Scientist: The surface this nanobody covers on the bacterial antitoxin HigA-1 is mostly helical, with some loop, and mixes hydrophobic and charged side chains. Both chains are numbered sequentially, without an antibody numbering scheme.

The target is: MAKKKKKQKDPSLLIHPGEILKSEFLDPMGISMYRLAKSIGVPQTRISNICLGRTSITADTALRLGKFFNMEPEFWSNLQTRYEFDLVLIENGDMLDGIETYQAA

The starting binder is: DVQLVESGGGLVQPGGSLRLSCAYSGSIYTIKSIDWYRQAPGKERELVAGILNEFVRPADSTNYADSVKGRFTISRDSAKNTVYLQMNSLKPEDTAVYYCNARRLVPALGPDYWGQGTQVTVSS

Co-folded model of the target and the binder:
């Protein structure tokens, strides 16, 4: 019986990029989710779902956030990628143990 | 909030080496870079070297003042939450208080964070 082994990532350390957007950007800057959505031309539900951790930050959203905050849009994409890798490792971290590294020649 | 603690300063002879450490703690998501500055007596604080945060592209990209290129190397150990400044071929002109700085990702997030500094003295 193969048991899933946690690769160490504590689930409490898993941080959705929408949480970063809400708590580290919007709240300190006094920008509502409504104002953000209106400013970047997207439905408010897109922003609210991201901030609630329900949906991902897509490249389209990352580009719009990058323009709005005058920052590199890849910041958001990198956070999203980090979150997705972490989630997989927390849920199935030991699945990689059975994969043999390719050896050339 | 981010806290920065420098260590590794001291007295060294010309031509010698030191490695400074900047241990950081707290939320780093809004930090663009960890930079080293220095301030000699009677002079303005100047940038020495910087390294981009792992969440910023290009990740781990470094920058150096012309006066230290080839002699100083900045690096990061993310597992230890520490940025290092390896200082080789030290000269009397490198004598200063060295400060670690955490630069904010965007200005609207607030001011940079600063450590208290560590003294480096290069003399025979």
């Amino acid at each position: 019986m193969a048991k899933k082994k946690k690769k160490q990532k504590d689930p409490s350390l898993l941080i959705h990029p929408g949480e970063i957007l809400k708590s580290e950007f919007l709240d300190p800057m006094g920008i509502s989710m409504y104002r953000l959505a209106k400013s970047i031309g997207v439905p408010q539900t897109r922003i609210s779902n991201i901030c609630l951790g329900r949906t991902s930050i897509t490249a389209d959203t990352a580009l719009r956030l990058g323009k709005f905050f005058n920052m590199e849009p890849e910041f958001w994409s990198n956070l999203q990628t980090r979150y997705e890798f972490d989630l997989v490792l927390i849920e199935n971290g030991d699945m990689l143990d059975g994969i043999e590294t390719y050896q050339a020649a | 909030d981010v806290q920065l603690v420098e260590s590794g300063g001291g007295l060294v002879q010309p031509g010698g080496s030191l490695r400074l450490s900047c241990a950081y703690s707290g939320s780093i998501y809004t930090i663009k870079s960890i930079d080293w500055y220095r301030q000699a007596p009677g002079k303005e604080r100047e940038l020495v070297a910087g390294i981009l945060n792992e969440f910023v592209r290009p990740a781990d990209s470094t920058n150096y003042a012309d006066s230290v290129k080839g002699r100083f190397t900045i690096s990061r150990d993310s597992a230890k939450n520490t940025v290092y400044l390896q200082m080789n071929s030290l000269k009397p002109e490198d004598t200063a208080v060295y400060y670690c700085n955490a630069r904010r990702l965007v200005p609207a997030l607030g001011p940079d964070y600063w450590g208290q500094g560590t003294q480096v003295t290069v003399s025979s």

What are we comparing?

Colleague: Each design against the baseline, the best so far. Structures and binding changes alike come from a model's assessment of each variant's interface, not from measurement.

Scientist: What does R57P do in the binder's CDR2?

Colleague: Computed binding goes up. R57 only grazes the target's E72, E74 and N78, whereas proline rests against E74. Its ring may also steady the loop. This becomes the baseline.

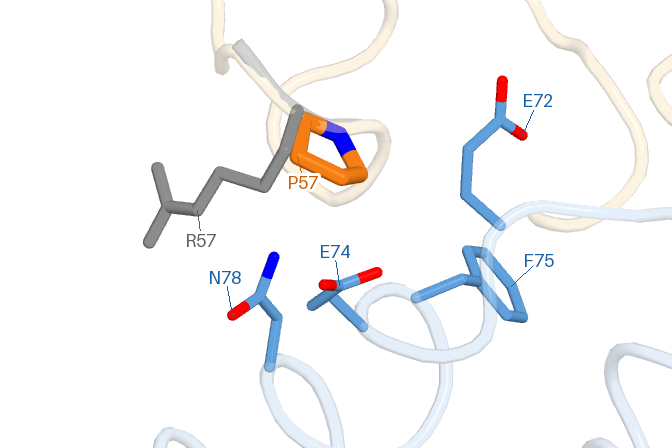
R57P near target E72, E74, F75 and N78, with the old side chain gray, the new one orange and target residues blue. Dashes in these pictures mark polar contacts in a single prediction; the description keeps to bonds found in a majority of the models.

Scientist: And V106A, in CDR3?

Colleague: It ranks worse. Valine lies against the target's M71, while the smaller alanine only brushes target F69. Binder L109 also loses target M29, so hydrophobic coverage seems to suffer. V106 stays.

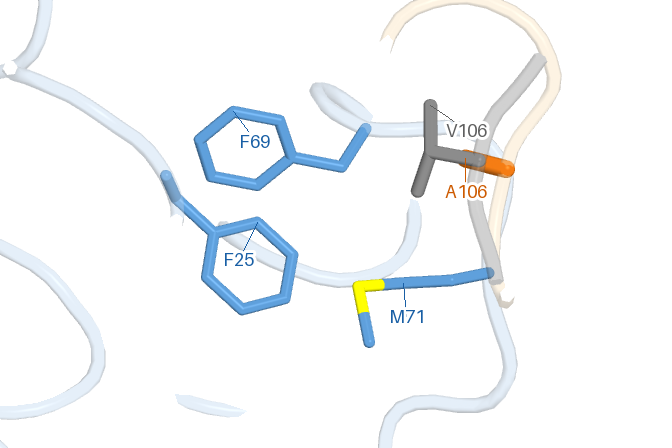
V106A with target F25, F69 and M71.

Scientist: What about S27D+L109Y?

Colleague: Computed binding drops sharply, and the model cannot place the binder reliably. In the baseline, S27 in CDR1 hydrogen-bonds to target E24, and L109 in CDR3 covers target F25 and M29. Aspartate could repel E24, or tyrosine could fit poorly, but the pair doesn't separate these possibilities. Neither is kept.

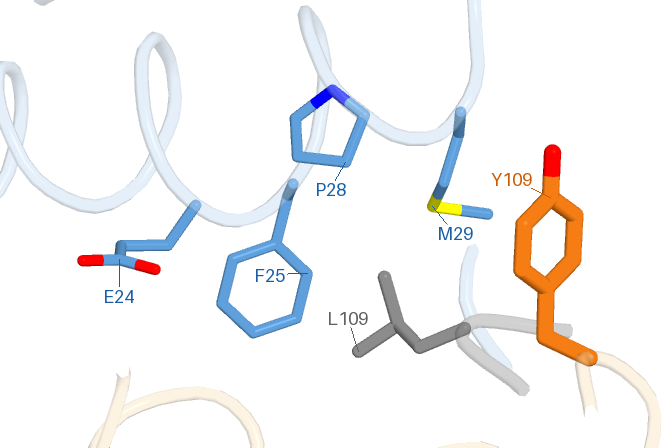
L109Y, with the variant laid onto the earlier design's pose, beside target E24, F25, P28 and M29.

Scientist: How does S27K+V106Y fare?

Colleague: It ranks far worse, with no dependable pose, and is dropped. Lysine could in principle pair with target E24, but it is much longer than the serine bonded there. Tyrosine is likewise bulkier than the valine against target M71. Either could be responsible.

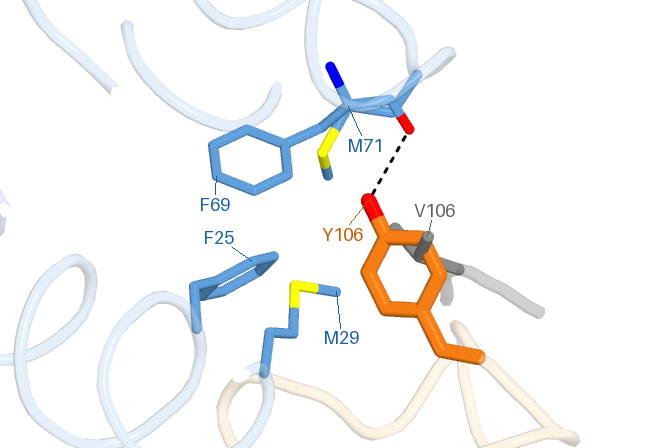
V106Y with target F25, M29, F69 and M71.

Scientist: What happens with Y29N, in CDR1?

Colleague: It is computed to be very unfavorable, and the binder's placement becomes uncertain. Y29 lies against the target's I15, I20 and L79. A small, polar asparagine probably cannot cover that hydrophobic patch, so tyrosine stays.

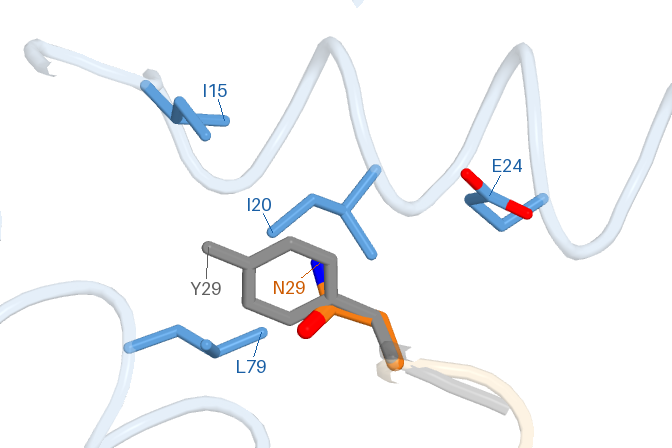
Y29N, with the variant laid onto the earlier design's pose, beside target I15, I20, E24 and L79.

Scientist: And K32R+P111N?

Colleague: That design ranks better, and both mutations enter the baseline. At CDR1 position 32, lysine and arginine each form a salt bridge with target E72. At CDR3 position 111, neither residue keeps a contact with the target. Arginine offers more hydrogen-bonding geometries, but this pair cannot assign the credit.

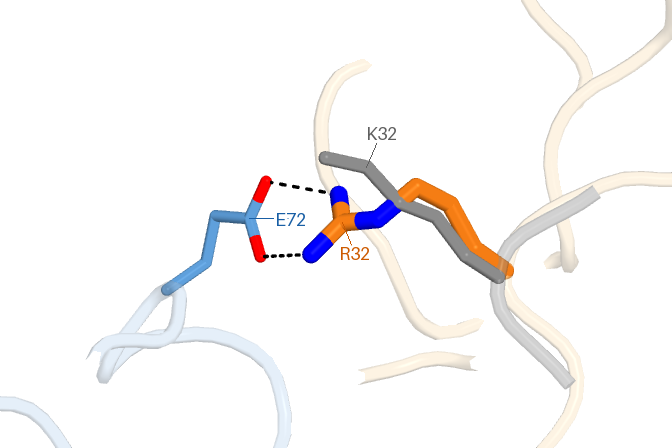
K32R with target E72.

Scientist: What does S33A do?

Colleague: Computed binding is essentially unchanged. Neither serine nor alanine at this CDR1 position touches the target consistently, and the baseline keeps serine.

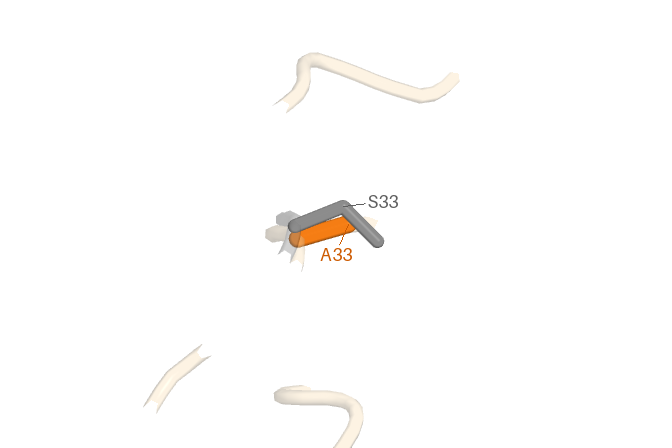
S33A, with no target residue close enough to be drawn.

Scientist: And R104G, in CDR3?

Colleague: It ranks far worse, although neither residue has a lasting target contact. Binder V106 gains target F25, but L105 loses it, and P57 loses target E72. Glycine may loosen the loop, though the contacts don't settle the cause. R104 stays.

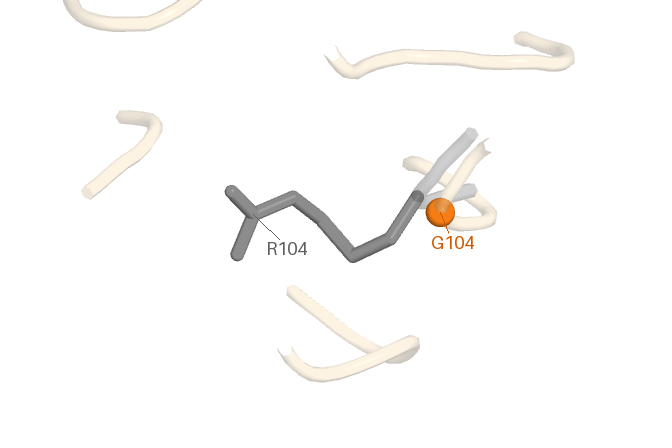
R104G, with no target residue close enough to be drawn.

Scientist: What about its neighbor, with L105N?

Colleague: Computed binding falls steeply, and no reliable pose emerges. Leucine nestles among the target's F25, M71 and F75. Asparagine is similar in size but polar, which suggests this site needs hydrophobic character. Leucine is retained.

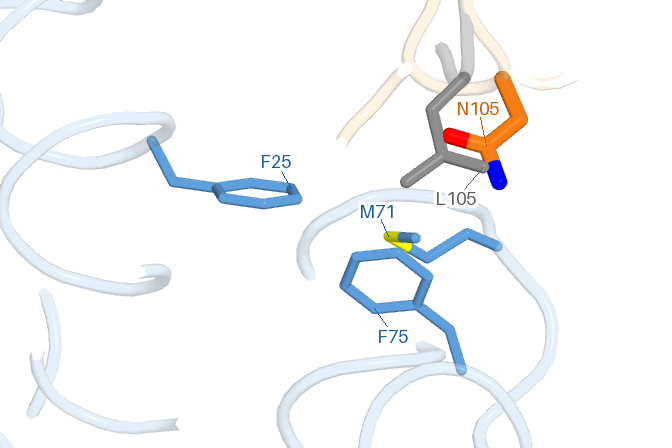
L105N with target F25, M71 and F75.

Scientist: How does P57F compare?

Colleague: It is computed to be strongly unfavorable. In this baseline, proline sits against target E72 and E74. Phenylalanine only skims them, and binder F55 loses its packing against target N78. As with arginine earlier, a larger side chain makes less contact, so the compact proline, which stays, probably suits the loop's shape.

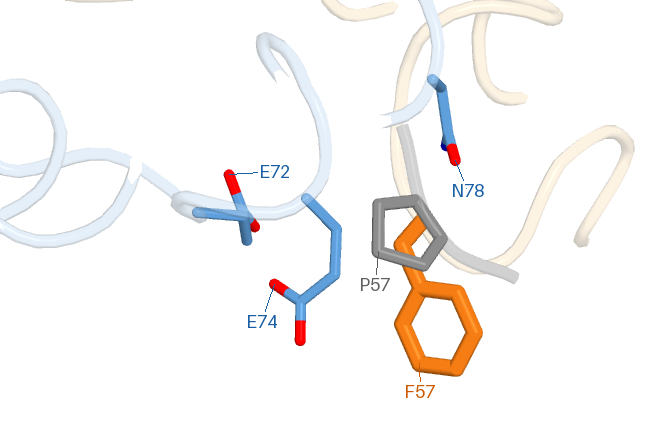
P57F with target E72, E74 and N78.

Scientist: And F55S, also in CDR2?

Colleague: That ranks far worse, leaving the pose uncertain. F55 lies against the target's F75, N78, L79 and R82, and its backbone hydrogen-bonds to N78. Serine presumably leaves that surface uncovered, and is not kept.

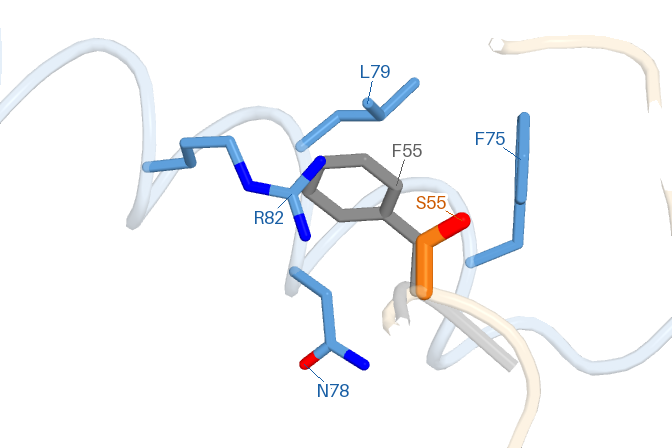
F55S with target F75, N78, L79 and R82.

Scientist: What does F55V do?

Colleague: Computed binding goes down sharply. Valine keeps the backbone bond and still meets target F75, N78 and R82, but no longer reaches L79. Hydrophobicity alone seems insufficient without the ring's size and shape. F55 stays.

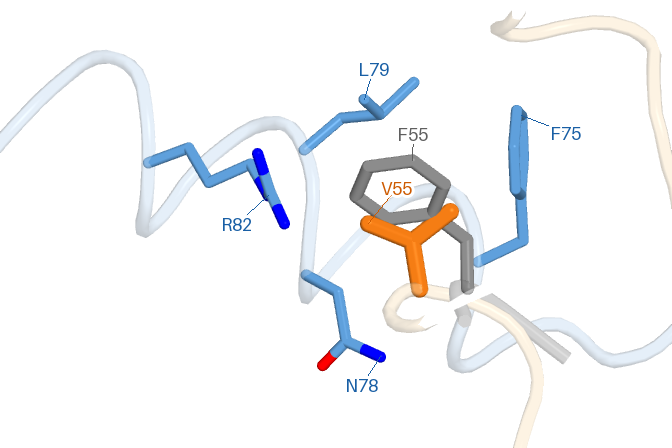
F55V with target F75, N78, L79 and R82.

Scientist: What about L52G, in the same loop?

Colleague: It is computed to be favorable and joins the baseline. Neither residue holds a target contact. Binder V56 gains target F75, while P57 loses target E72 and L105 loses target F25. Glycine may let CDR2 settle differently, but that mixed exchange doesn't clearly explain the gain.

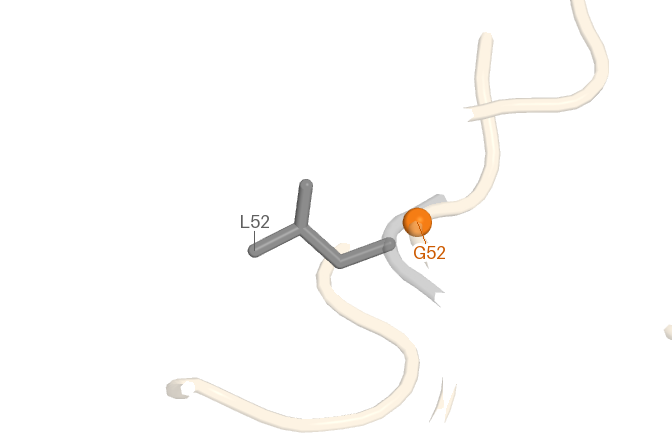
L52G, with no target residue close enough to be drawn.

Scientist: And R32K+F55Y?

Colleague: The pair ranks far worse and is dropped. Lysine loses arginine's salt bridge with target E72. Tyrosine preserves phenylalanine's contacts and adds a hydrogen bond to target R82, so an extra bond doesn't guarantee a better design.

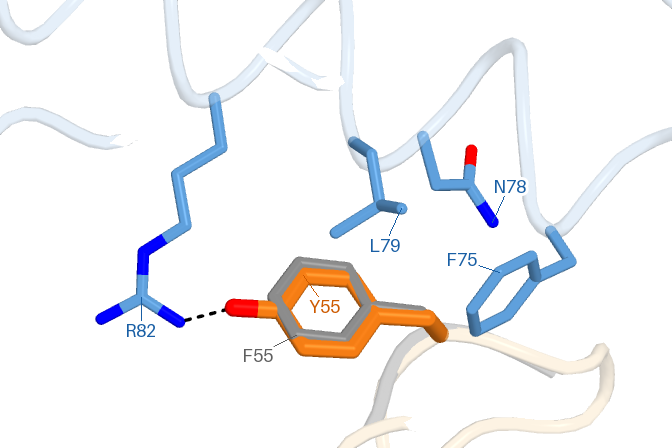
F55Y with target F75, N78, L79 and R82.

Scientist: What does R32K do alone?

Colleague: Computed binding goes down, and the bridge to target E72 disappears. Lysine made that bridge in an earlier design, so arginine, which stays, seems the more dependable partner. The decline is smaller than the pair's, suggesting that F55Y carries its own cost.

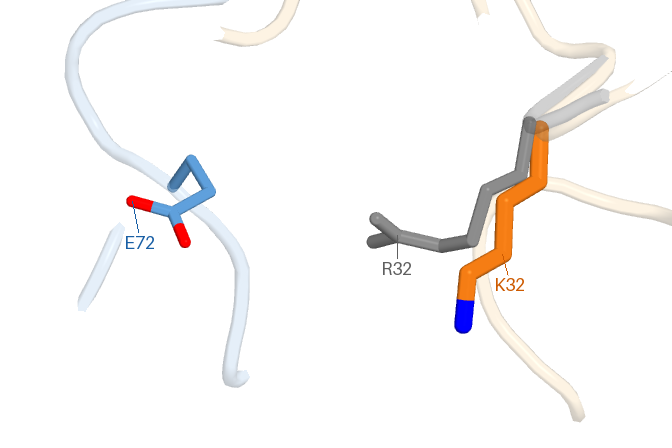
R32K with target E72.

Scientist: How does S33A fare on this baseline?

Colleague: It ranks worse, so serine stays. Position 33 still has no stable target contact. Binder T30 loses target F25, while L105 gains it and V106 gains target M71. These shifts give no clear cause, but the mutation was neutral before L52G, so its effect appears to depend on context.

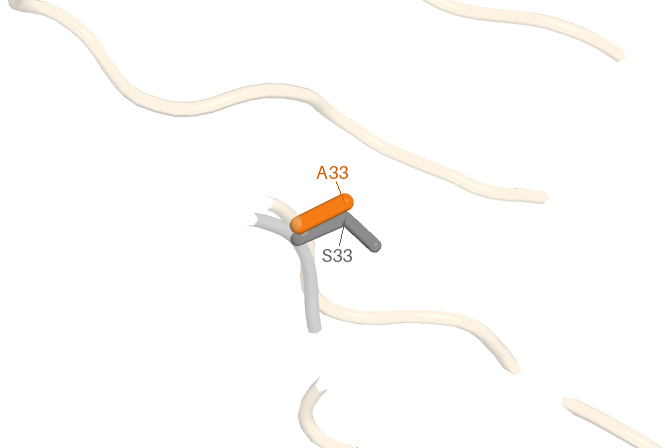
S33A, with no target residue close enough to be drawn.

Scientist: And S33A+R104G?

Colleague: This is computed to be unfavorable, and neither mutation is kept. Both positions lack steady target contacts before and after. Binder S27 trades its hydrogen bond to target E24 for simple packing, while Y29 gains packing and a backbone hydrogen bond there. The effect is probably indirect.

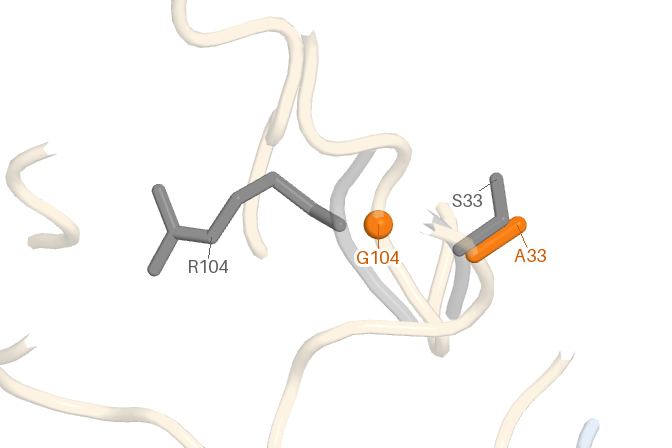
S33A+R104G, with no target residue close enough to be drawn.

Scientist: Which design comes out best overall?

Colleague: The one carrying K32R+L52G+R57P+P111N. It ranks far better than the start, and its predicted interface is moderately confident.

Its sequence is: DVQLVESGGGLVQPGGSLRLSCAYSGSIYTIRSIDWYRQAPGKERELVAGIGNEFVPPADSTNYADSVKGRFTISRDSAKNTVYLQMNSLKPEDTAVYYCNARRLVPALGNDYWGQGTQVTVSS

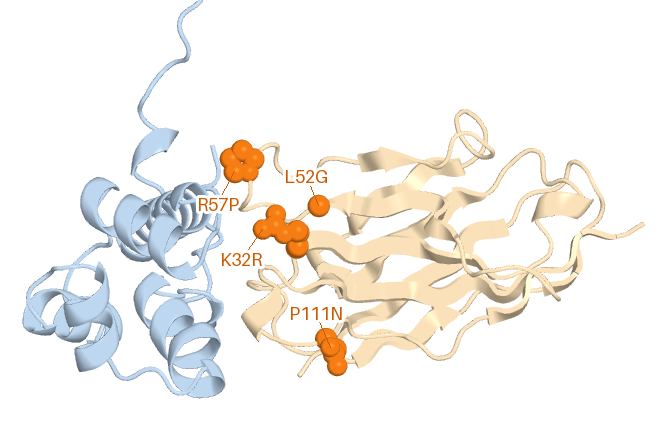
The final complex, with the target pale blue, the binder pale orange and side chains that differ from the start as orange spheres.

Scientist: So what does this target want from a binder?

Colleague: The predictions favor well-fitted hydrophobic contacts. Binder Y29 covers target I15, I20 and L79, F55 covers target F75, N78, L79 and R82, and L105 covers target M71 and F75. Binder V56 and L109 extend that coverage to target F75 and M29, respectively.

Among polar contacts, the predictions favor arginine at binder position 32, facing target E72. The best design also has S27 and T30 hydrogen-bonding to target E24, and E54 paired with target R82, though those contributions are not isolated.

Within the binder's loops, the predictions favor G52, P57 and V106, along with keeping S33 and R104 despite their lack of steady target contact. They argue against small polar residues at 29, 55 or 105, valine and probably tyrosine at 55, and bulky side chains at 57.